The target is coenzyme PQQ synthesis protein D (PqqD) from Actinomycetes.

Target sequence: MTIRLRDDVSLTETDDGSGVLLDERSGEYWQLNASGLTTLRMSLAGAAEQDIAGALVPEDPAGERVSLGRAVLDVRELVEQLVASGLVVRG

Starting minibinder sequence: SPEENKPKEYKIRFLRRRKYELPLTEEEHEELAEELWRDGERTLREVRGFSEEEVEEIAKGAKVNIATKDGKLEPSFTVILPPKLKKKLEERFQ

Predicted starting complex, target first:
């Protein structure tokens, strides 16, 4: 499954490793933390959910309890939120 | 409309990996609210280019909302922009 940013949506990365999506049509901002930004960037590059989740598990500071399976579900939910919010489209 | 002089509500919404089990404890709620407040102010400063003085003014009317809908958190940082700052924000979209 390939996704892309909607044409009117721009991504700005901030100094703390987070990102902001600006929906230029509505003027609304959507803030992503570091794991959310990683998820978005890897999804735009076409990575599979398992690969994205694998990248997030080592970076999870509270994550000694987080399994890969739980991380895959988290990734899926975040991508679904991006699509439902109208920020990305399936290409 | 150019004739509209009333303040406008702007909302910064948050997309982030779920960190907490619901319902939130009071401590978790306070921790999340503080995080969202900082991220909201950072967005105003770094992405919209409001000065420290302008961010301080905007923050006086801002609020963090941590709503729950269908078992999911829907956090937001809401600001009310007076007409002068509203115009500055809208110029970035044109």
């Amino acid at each position: 499954m390939t996704i892309r940013l909607r044409d009117d949506v721009s991504l700005t990365e901030t100094d703390d490793g987070s990102g902001v999506l600006l929906d230029e049509r509505s003027g609304e901002y959507w803030q992503l933390n570091a794991s959310g930004l990683t998820t978005l960037r890897m999804s735009l590059a076409g990575a599979a959910e398992q690969d994205i989740a694998g990248a997030l598990v080592p970076e999870d500071p509270a994550g000694e309890r987080v399994s890969l399976g739980r991380a895959v579900l988290d990734v899926r939910e975040l991508v679904e939120q991006l699509v439902a919010s109208g920020l990305v489209v399936r290409g | 409309s150019p004739e509209e002089n009333k303040p406008k509500e702007y909302k910064i919404r948050f997309l982030r990996r779920r960190k907490y089990e619901l319902p939130l404890t009071e401590e978790e709620h306070e921790e999340l609210a503080e995080e969202l407040w900082r991220d909201g102010e950072r967005t105003l400063r770094e992405v919209r280019g409001f000065s420290e003085e302008e961010v301080e003014e905007i923050a006086k009317g801002a609020k963090v909302n941590i709503a729950t809908k269908d078992g999911k958190l829907e956090p937001s940082f809401t600001v009310i922009l007076p007409p002068k700052l509203k115009k500055k924000l809208e110029e970035r979209f044109q």

All structures and changes in binding described here were computed, not measured.

## Ile12Glu

Ile12Glu scored far below the starting design, which remained the parent. Binder Ile12, on the first strand, had rested against target Tyr29, and the mutant could not be placed reliably on the target. A carboxylate was probably a poor replacement for a hydrocarbon side chain beside that ring.

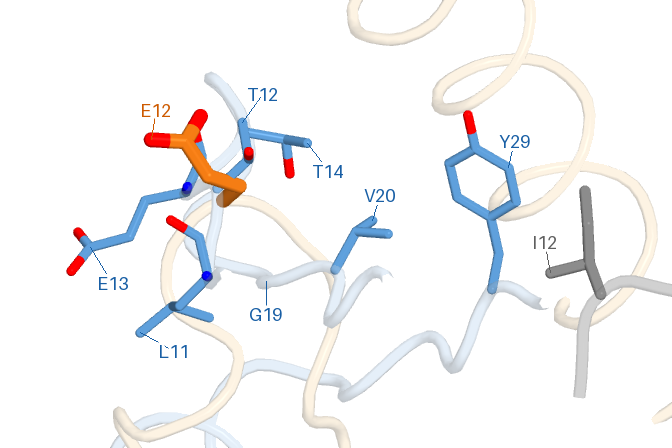
Ile12Glu laid onto the parent's pose near target Val20 and Tyr29, with the old side chain gray, the new one orange and target residues blue. These views use one predicted model apiece and draw its polar contacts as dashes; the description keeps to bonds found in a majority of the models.

## Arg13Tyr

Arg13Tyr was predicted to diminish binding and was dropped. Binder Arg13 had formed a salt bridge with target Glu28 and lain against Trp30, while its backbone paired with target Tyr29 and Gln31. The mutant's binding mode was uncertain, but tyrosine cannot supply the charge that suited Glu28.

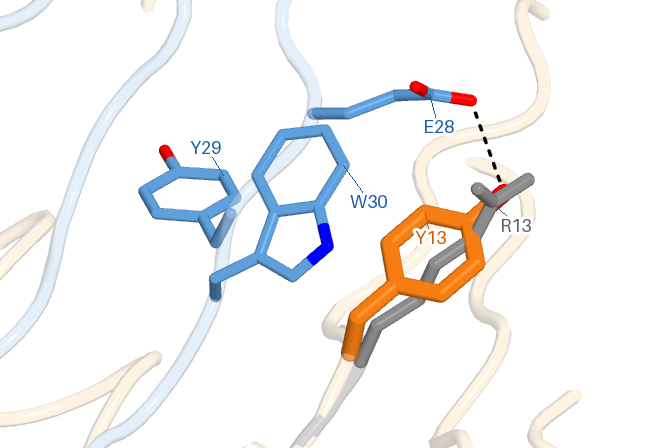
Arg13Tyr beside target Glu28, Tyr29 and Trp30.

## Arg17Leu and Glu21Pro

Together, Arg17Leu and Glu21Pro were predicted to boost binding greatly, and this mutant became the parent. In the binder's loop, Arg17 had made salt bridges with target Asp60 and Asp74. Leucine instead settled among target Ser35, Leu56, Asp74, Val75 and Leu78, with a backbone hydrogen bond to Ser35. Binder Pro21 gave up the glutamate's salt bridge to target Arg70. Nearby, binder Leu15 reached target Leu78, and binder Arg18 paired with Asp74.

Covering this largely nonpolar helical patch with leucine is a plausible explanation, although neither substitution was tested alone.

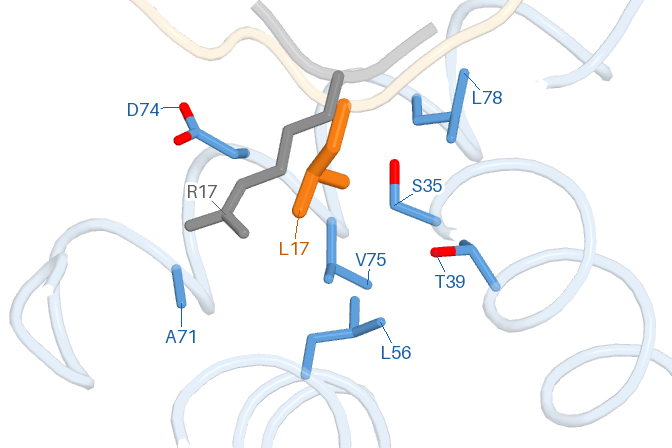
Arg17Leu among target Ser35, Leu56, Asp74, Val75 and Leu78.

## Pro21Glu and Phe93Lys

The mutant carrying Pro21Glu and Phe93Lys scored above the parent and replaced it. Binder Glu21 recovered its salt bridge to target Arg70, so the proline was dispensable. On the binder's third helix, Phe93 had touched target Leu22 and Tyr29, whereas lysine found no lasting partner.

Binder Lys72 also gained a salt bridge to target Glu77, while binder Arg18 lost its bridges and Leu17 its hydrogen bond. The restored charge pair may have helped, but its effect cannot be separated from that of Lys93.

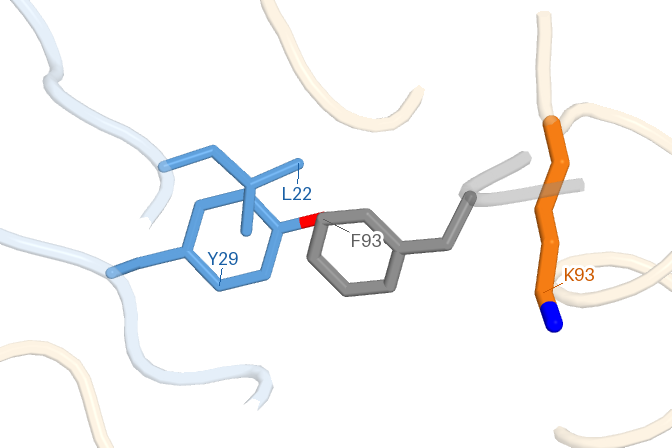
Phe93Lys with target Leu22 and Tyr29.

## Phe14Tyr and Arg16Ser

Combining Phe14Tyr with Arg16Ser was predicted to diminish binding sharply, so neither was kept. Binder Phe14 had leaned on target Gln31, and binder Arg16 had hydrogen-bonded to that glutamine and touched target Asn33. No dependable model of the mutant complex emerged. Serine may be too short to replace arginine here, though the added tyrosine hydroxyl could also have interfered.

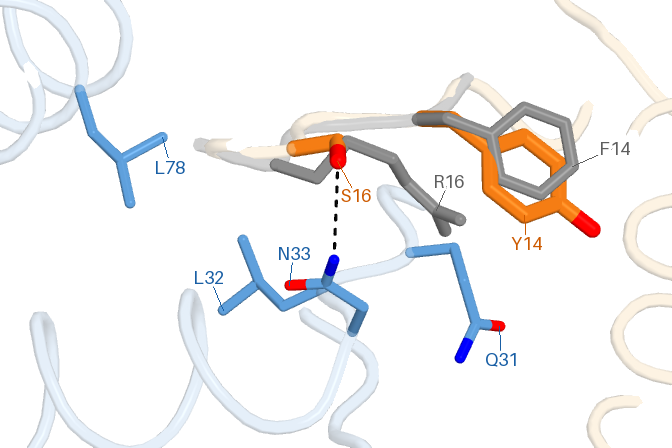
Phe14Tyr and Arg16Ser around target Gln31, Leu32 and Asn33.

## Arg13Trp and Arg16Val

With Arg13Trp and Arg16Val, the design scored far below the parent and was set aside. Its position on the target was unresolved. The substitutions removed the binder side chains that had paired with target Glu28 and hydrogen-bonded to Gln31, suggesting that long, polar residues matter at one or both positions.

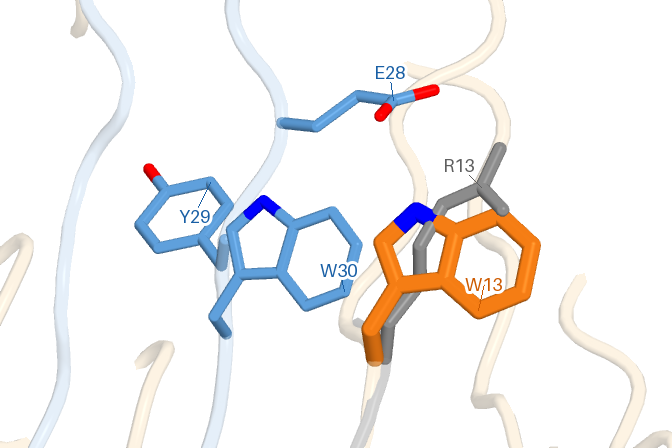
Arg13Trp next to target Glu28, Tyr29 and Trp30.

## Asp39Glu and Glu56Asn

Asp39Glu with Glu56Asn scored far below the parent, which stood. Asp39, on the binder's first helix, had touched target Gln31 and sat near the like charge of target Asp16. The longer glutamate hydrogen-bonded to Gln31, while binder position 56 had no stable target contact in either form.

Along the first helix, Arg42 gained a hydrogen bond to target Ser18, but Glu46 lost its hold on target Asp15, including a hydrogen bond to the backbone. The helix may have sat less well, although the contacts do not clearly explain so large a loss.

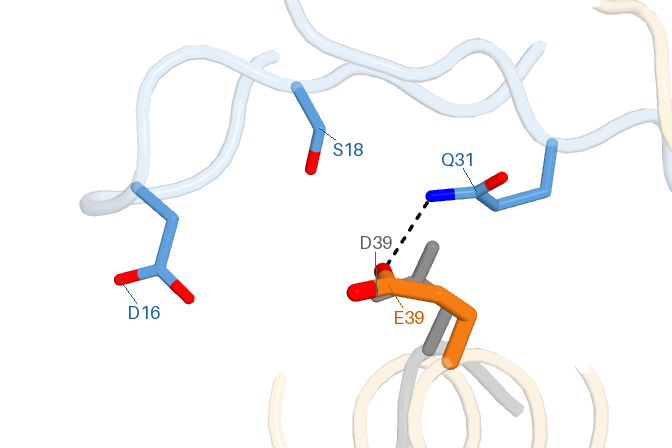
Asp39Glu near target Asp16, Ser18 and Gln31.

## Leu15Arg and Arg48His

Leu15Arg and Arg48His were predicted to diminish binding severely and were discarded. Binder Leu15 had nestled among target Trp30, Leu32, Leu78, Gln81 and Leu82, and binder Arg48 had lain against target Tyr29 and hydrogen-bonded to it. The mutant gave no trustworthy docked structure. Burying a charge in the leucine's hydrophobic pocket seems the likelier cause, but the histidine may have contributed.

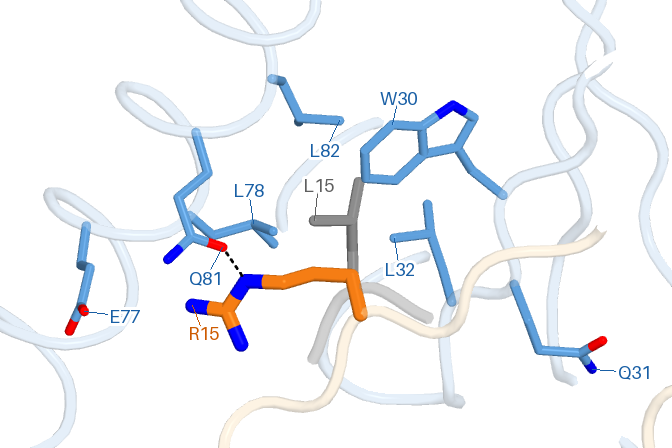
Leu15Arg among target Trp30, Leu32, Leu78, Gln81 and Leu82.

## Asn5Asp and Thr43Ile

The pairing of Asn5Asp and Thr43Ile scored below the parent and went no further. Binder position 5 made no persistent target contact before or after. On the binder's first helix, Ile43 kept threonine's contact with target Val20 and also reached Gln31. That extra packing does not explain the decline, which could reflect either the added bulk or the new charge.

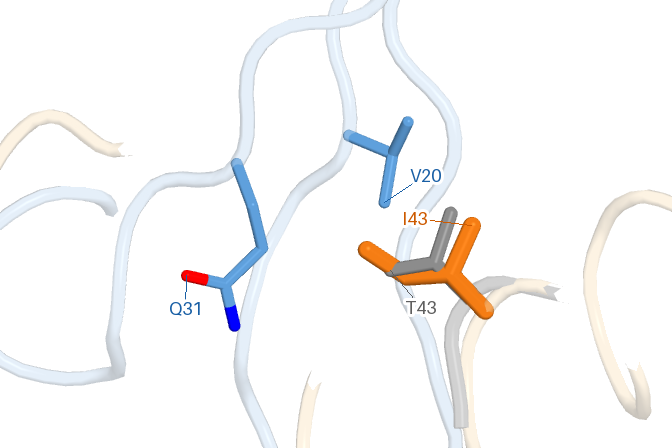
Thr43Ile with target Val20 and Gln31.

## Arg16Asn and Arg42Lys

Introducing Arg16Asn and Arg42Lys was predicted to diminish binding greatly, leaving the parent in place. Binder Asn16 lost the arginine's contacts with target Gln31 and Asn33 and only grazed Gln81. Binder Lys42 preserved the salt bridge to target Asp16, but traded packing against Thr14 for a hydrogen bond to Ser18.

Elsewhere, binder Leu17 withdrew from target Asp74 and Val75, and binder Glu21 from target Arg70. New links from binder Lys11 to the target Tyr29 backbone and from binder Lys19 to target Glu77 apparently did not compensate.

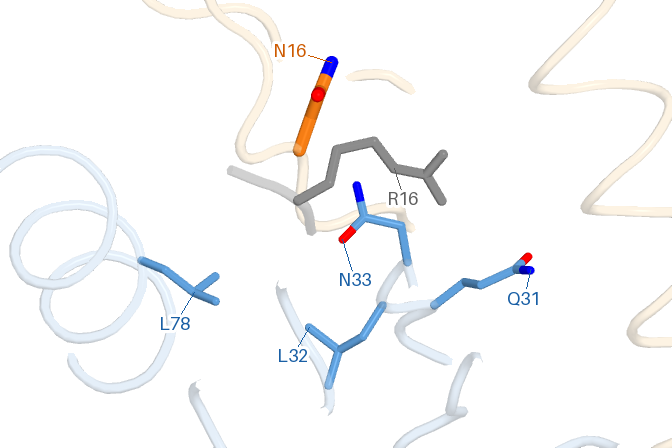
Arg16Asn beside target Gln31, Leu32 and Asn33.

## Leu17Met and Thr43Leu

The Leu17Met and Thr43Leu mutant scored far below the parent and was not retained. Binder Met17 touched the same helical patch as leucine, plus target Leu56. Binder Leu43 extended beyond target Val20 to Tyr29 and Gln31, and binder Tyr10 also met Tyr29. These added contacts do not account for the loss; methionine's flexibility or a poorer fit of leucine at position 43 might.

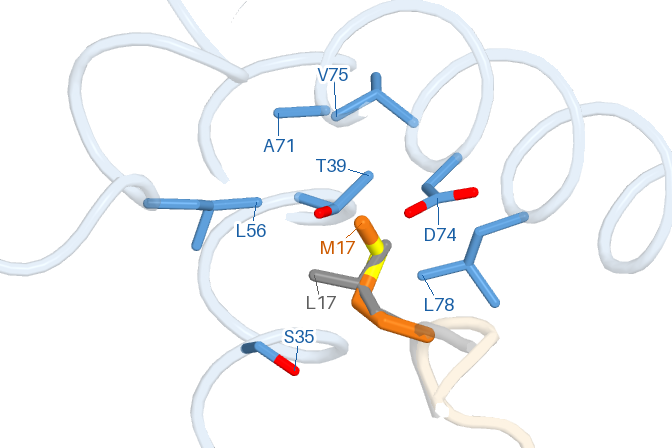
Leu17Met among target Ser35, Leu56, Asp74, Val75 and Leu78.

## Ile12Val and Glu46Asp

Ile12Val plus Glu46Asp was predicted to diminish binding steeply, and the parent was unchanged. Binder Val12 still touched target Tyr29. Binder Asp46, however, only brushed target Thr14, whereas glutamate had lain against Thr14 and Asp15 and hydrogen-bonded to the latter's backbone. Binder Leu17 also lost target Val75, while binder Lys11 gained backbone pairing with Tyr29.

Aspartate was probably too short, though the valine may share the blame. The same Glu46 hydrogen bond had disappeared in the mutant containing Asp39Glu.

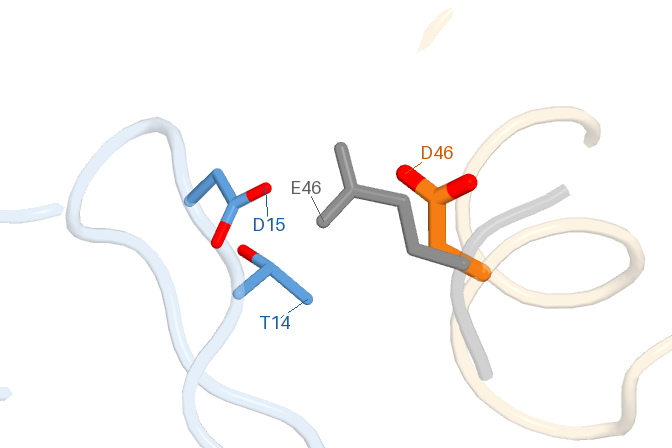
Glu46Asp near target Thr14 and Asp15.

## Lys72His

Lys72His scored about level with the parent, so lysine stayed. On the binder's third strand, histidine still lay against target Glu77, with a hydrogen bond replacing the salt bridge. Binder Arg18 picked up a bridge to the same glutamate, which may have offset the lost charge.

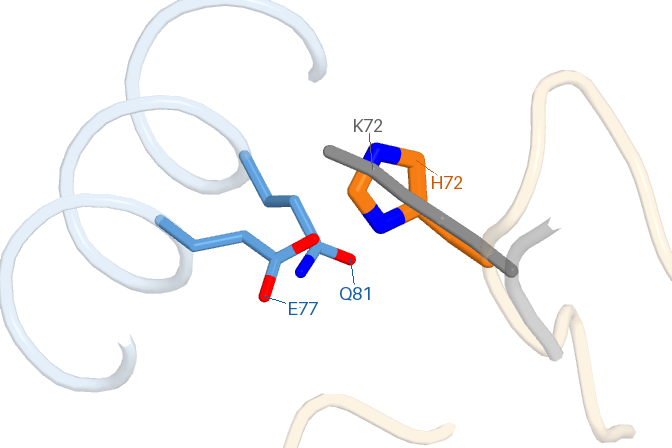
Lys72His beside target Glu77 and Gln81.

## Arg48Met

On its own, Arg48Met was predicted to boost binding, and it was carried into the new parent. Methionine, on the binder's first helix, kept the packing against target Tyr29 and gave up arginine's hydrogen bond. That bond was evidently expendable, perhaps because an uncharged, sulfur-containing side chain suits an aromatic ring and costs less to remove from water.

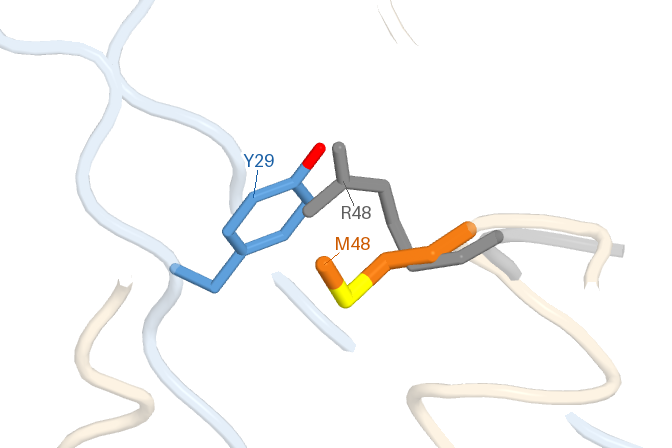
Arg48Met against target Tyr29.

## Arg42Asn and Met48Val

Arg42Asn with Met48Val scored below the parent and was dropped. Binder Asn42 scarcely reached target Asp16, losing both that salt bridge and the contact with Thr14. Binder Val48 still touched target Tyr29. Binder Glu46 no longer packed against target Asp15, although binder Leu15 gained contact with target Leu78. The lost charge pair is a reasonable explanation, but valine may also suit the ring less well than methionine.

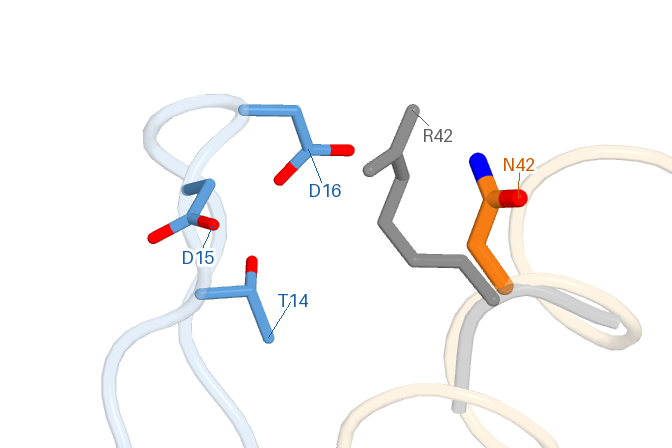
Arg42Asn near target Thr14, Asp15 and Asp16.

## Thr43Val

Thr43Val left predicted binding essentially unchanged, and threonine was kept. Binder Val43 touched target Val20 and Gln31, while binder Val47 lost contact with target Thr12. Valine is close to threonine in shape, so the hydroxyl appears unnecessary. Size may matter more, since the larger isoleucine and leucine both occurred in lower-scoring double mutants.

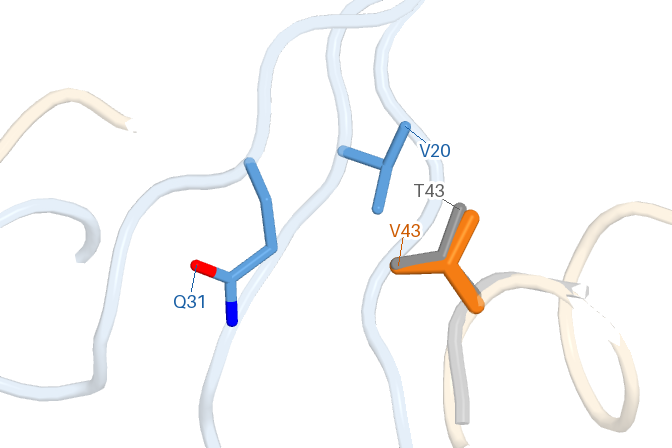
Thr43Val with target Val20 and Gln31.

## What the predictions favor

The best design of the series carried Arg17Leu, Arg48Met and Phe93Lys. It scored far above the start, with a confidently modelled interface.

Final sequence: SPEENKPKEYKIRFLRLRKYELPLTEEEHEELAEELWRDGERTLREVMGFSEEEVEEIAKGAKVNIATKDGKLEPSFTVILPPKLKKKLEERKQ

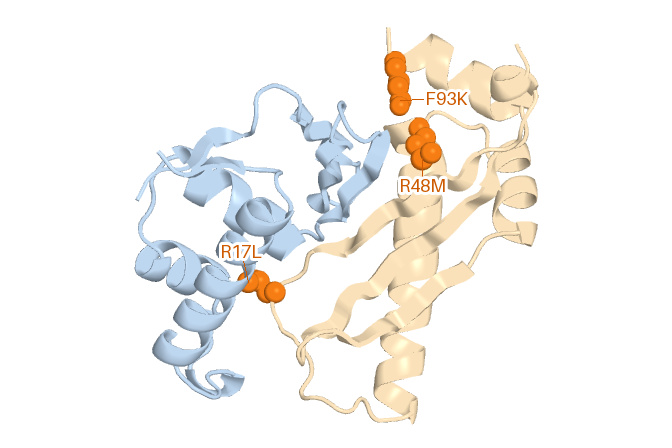
The whole final complex, with the target pale blue, the binder pale orange and side chains that differ from the start as orange spheres.

The predictions favor a binder strand that pairs with the backbone of target Tyr29 and Gln31. In and just beyond that strand, they favor a nonpolar residue such as isoleucine at position 12, Arg13 opposite target Glu28, and Phe14 and Arg16 against Gln31. Binder Leu15 and Leu17 cover the hydrophobic surface running from target Trp30 and Leu32 to Val75 and Leu78.

On the binder's first helix, the preferred pattern is a small branched residue at 43 against target Val20, methionine at 48 against target Tyr29, and the full reach of Arg42 and Glu46 toward target Asp16 and the Asp15 backbone. Binder Glu21 and Lys72 complement target Arg70 and Glu77, although histidine served about as well at 72. Position 93 need not touch the target.

The clearest things to avoid are an acid at binder position 12 and an aromatic replacement for Arg13. With less certainty, because the substitutions came in pairs, the predictions also disfavor charge at 15 or 17, extra bulk at 43, and shorter side chains at 16, 42 and 46.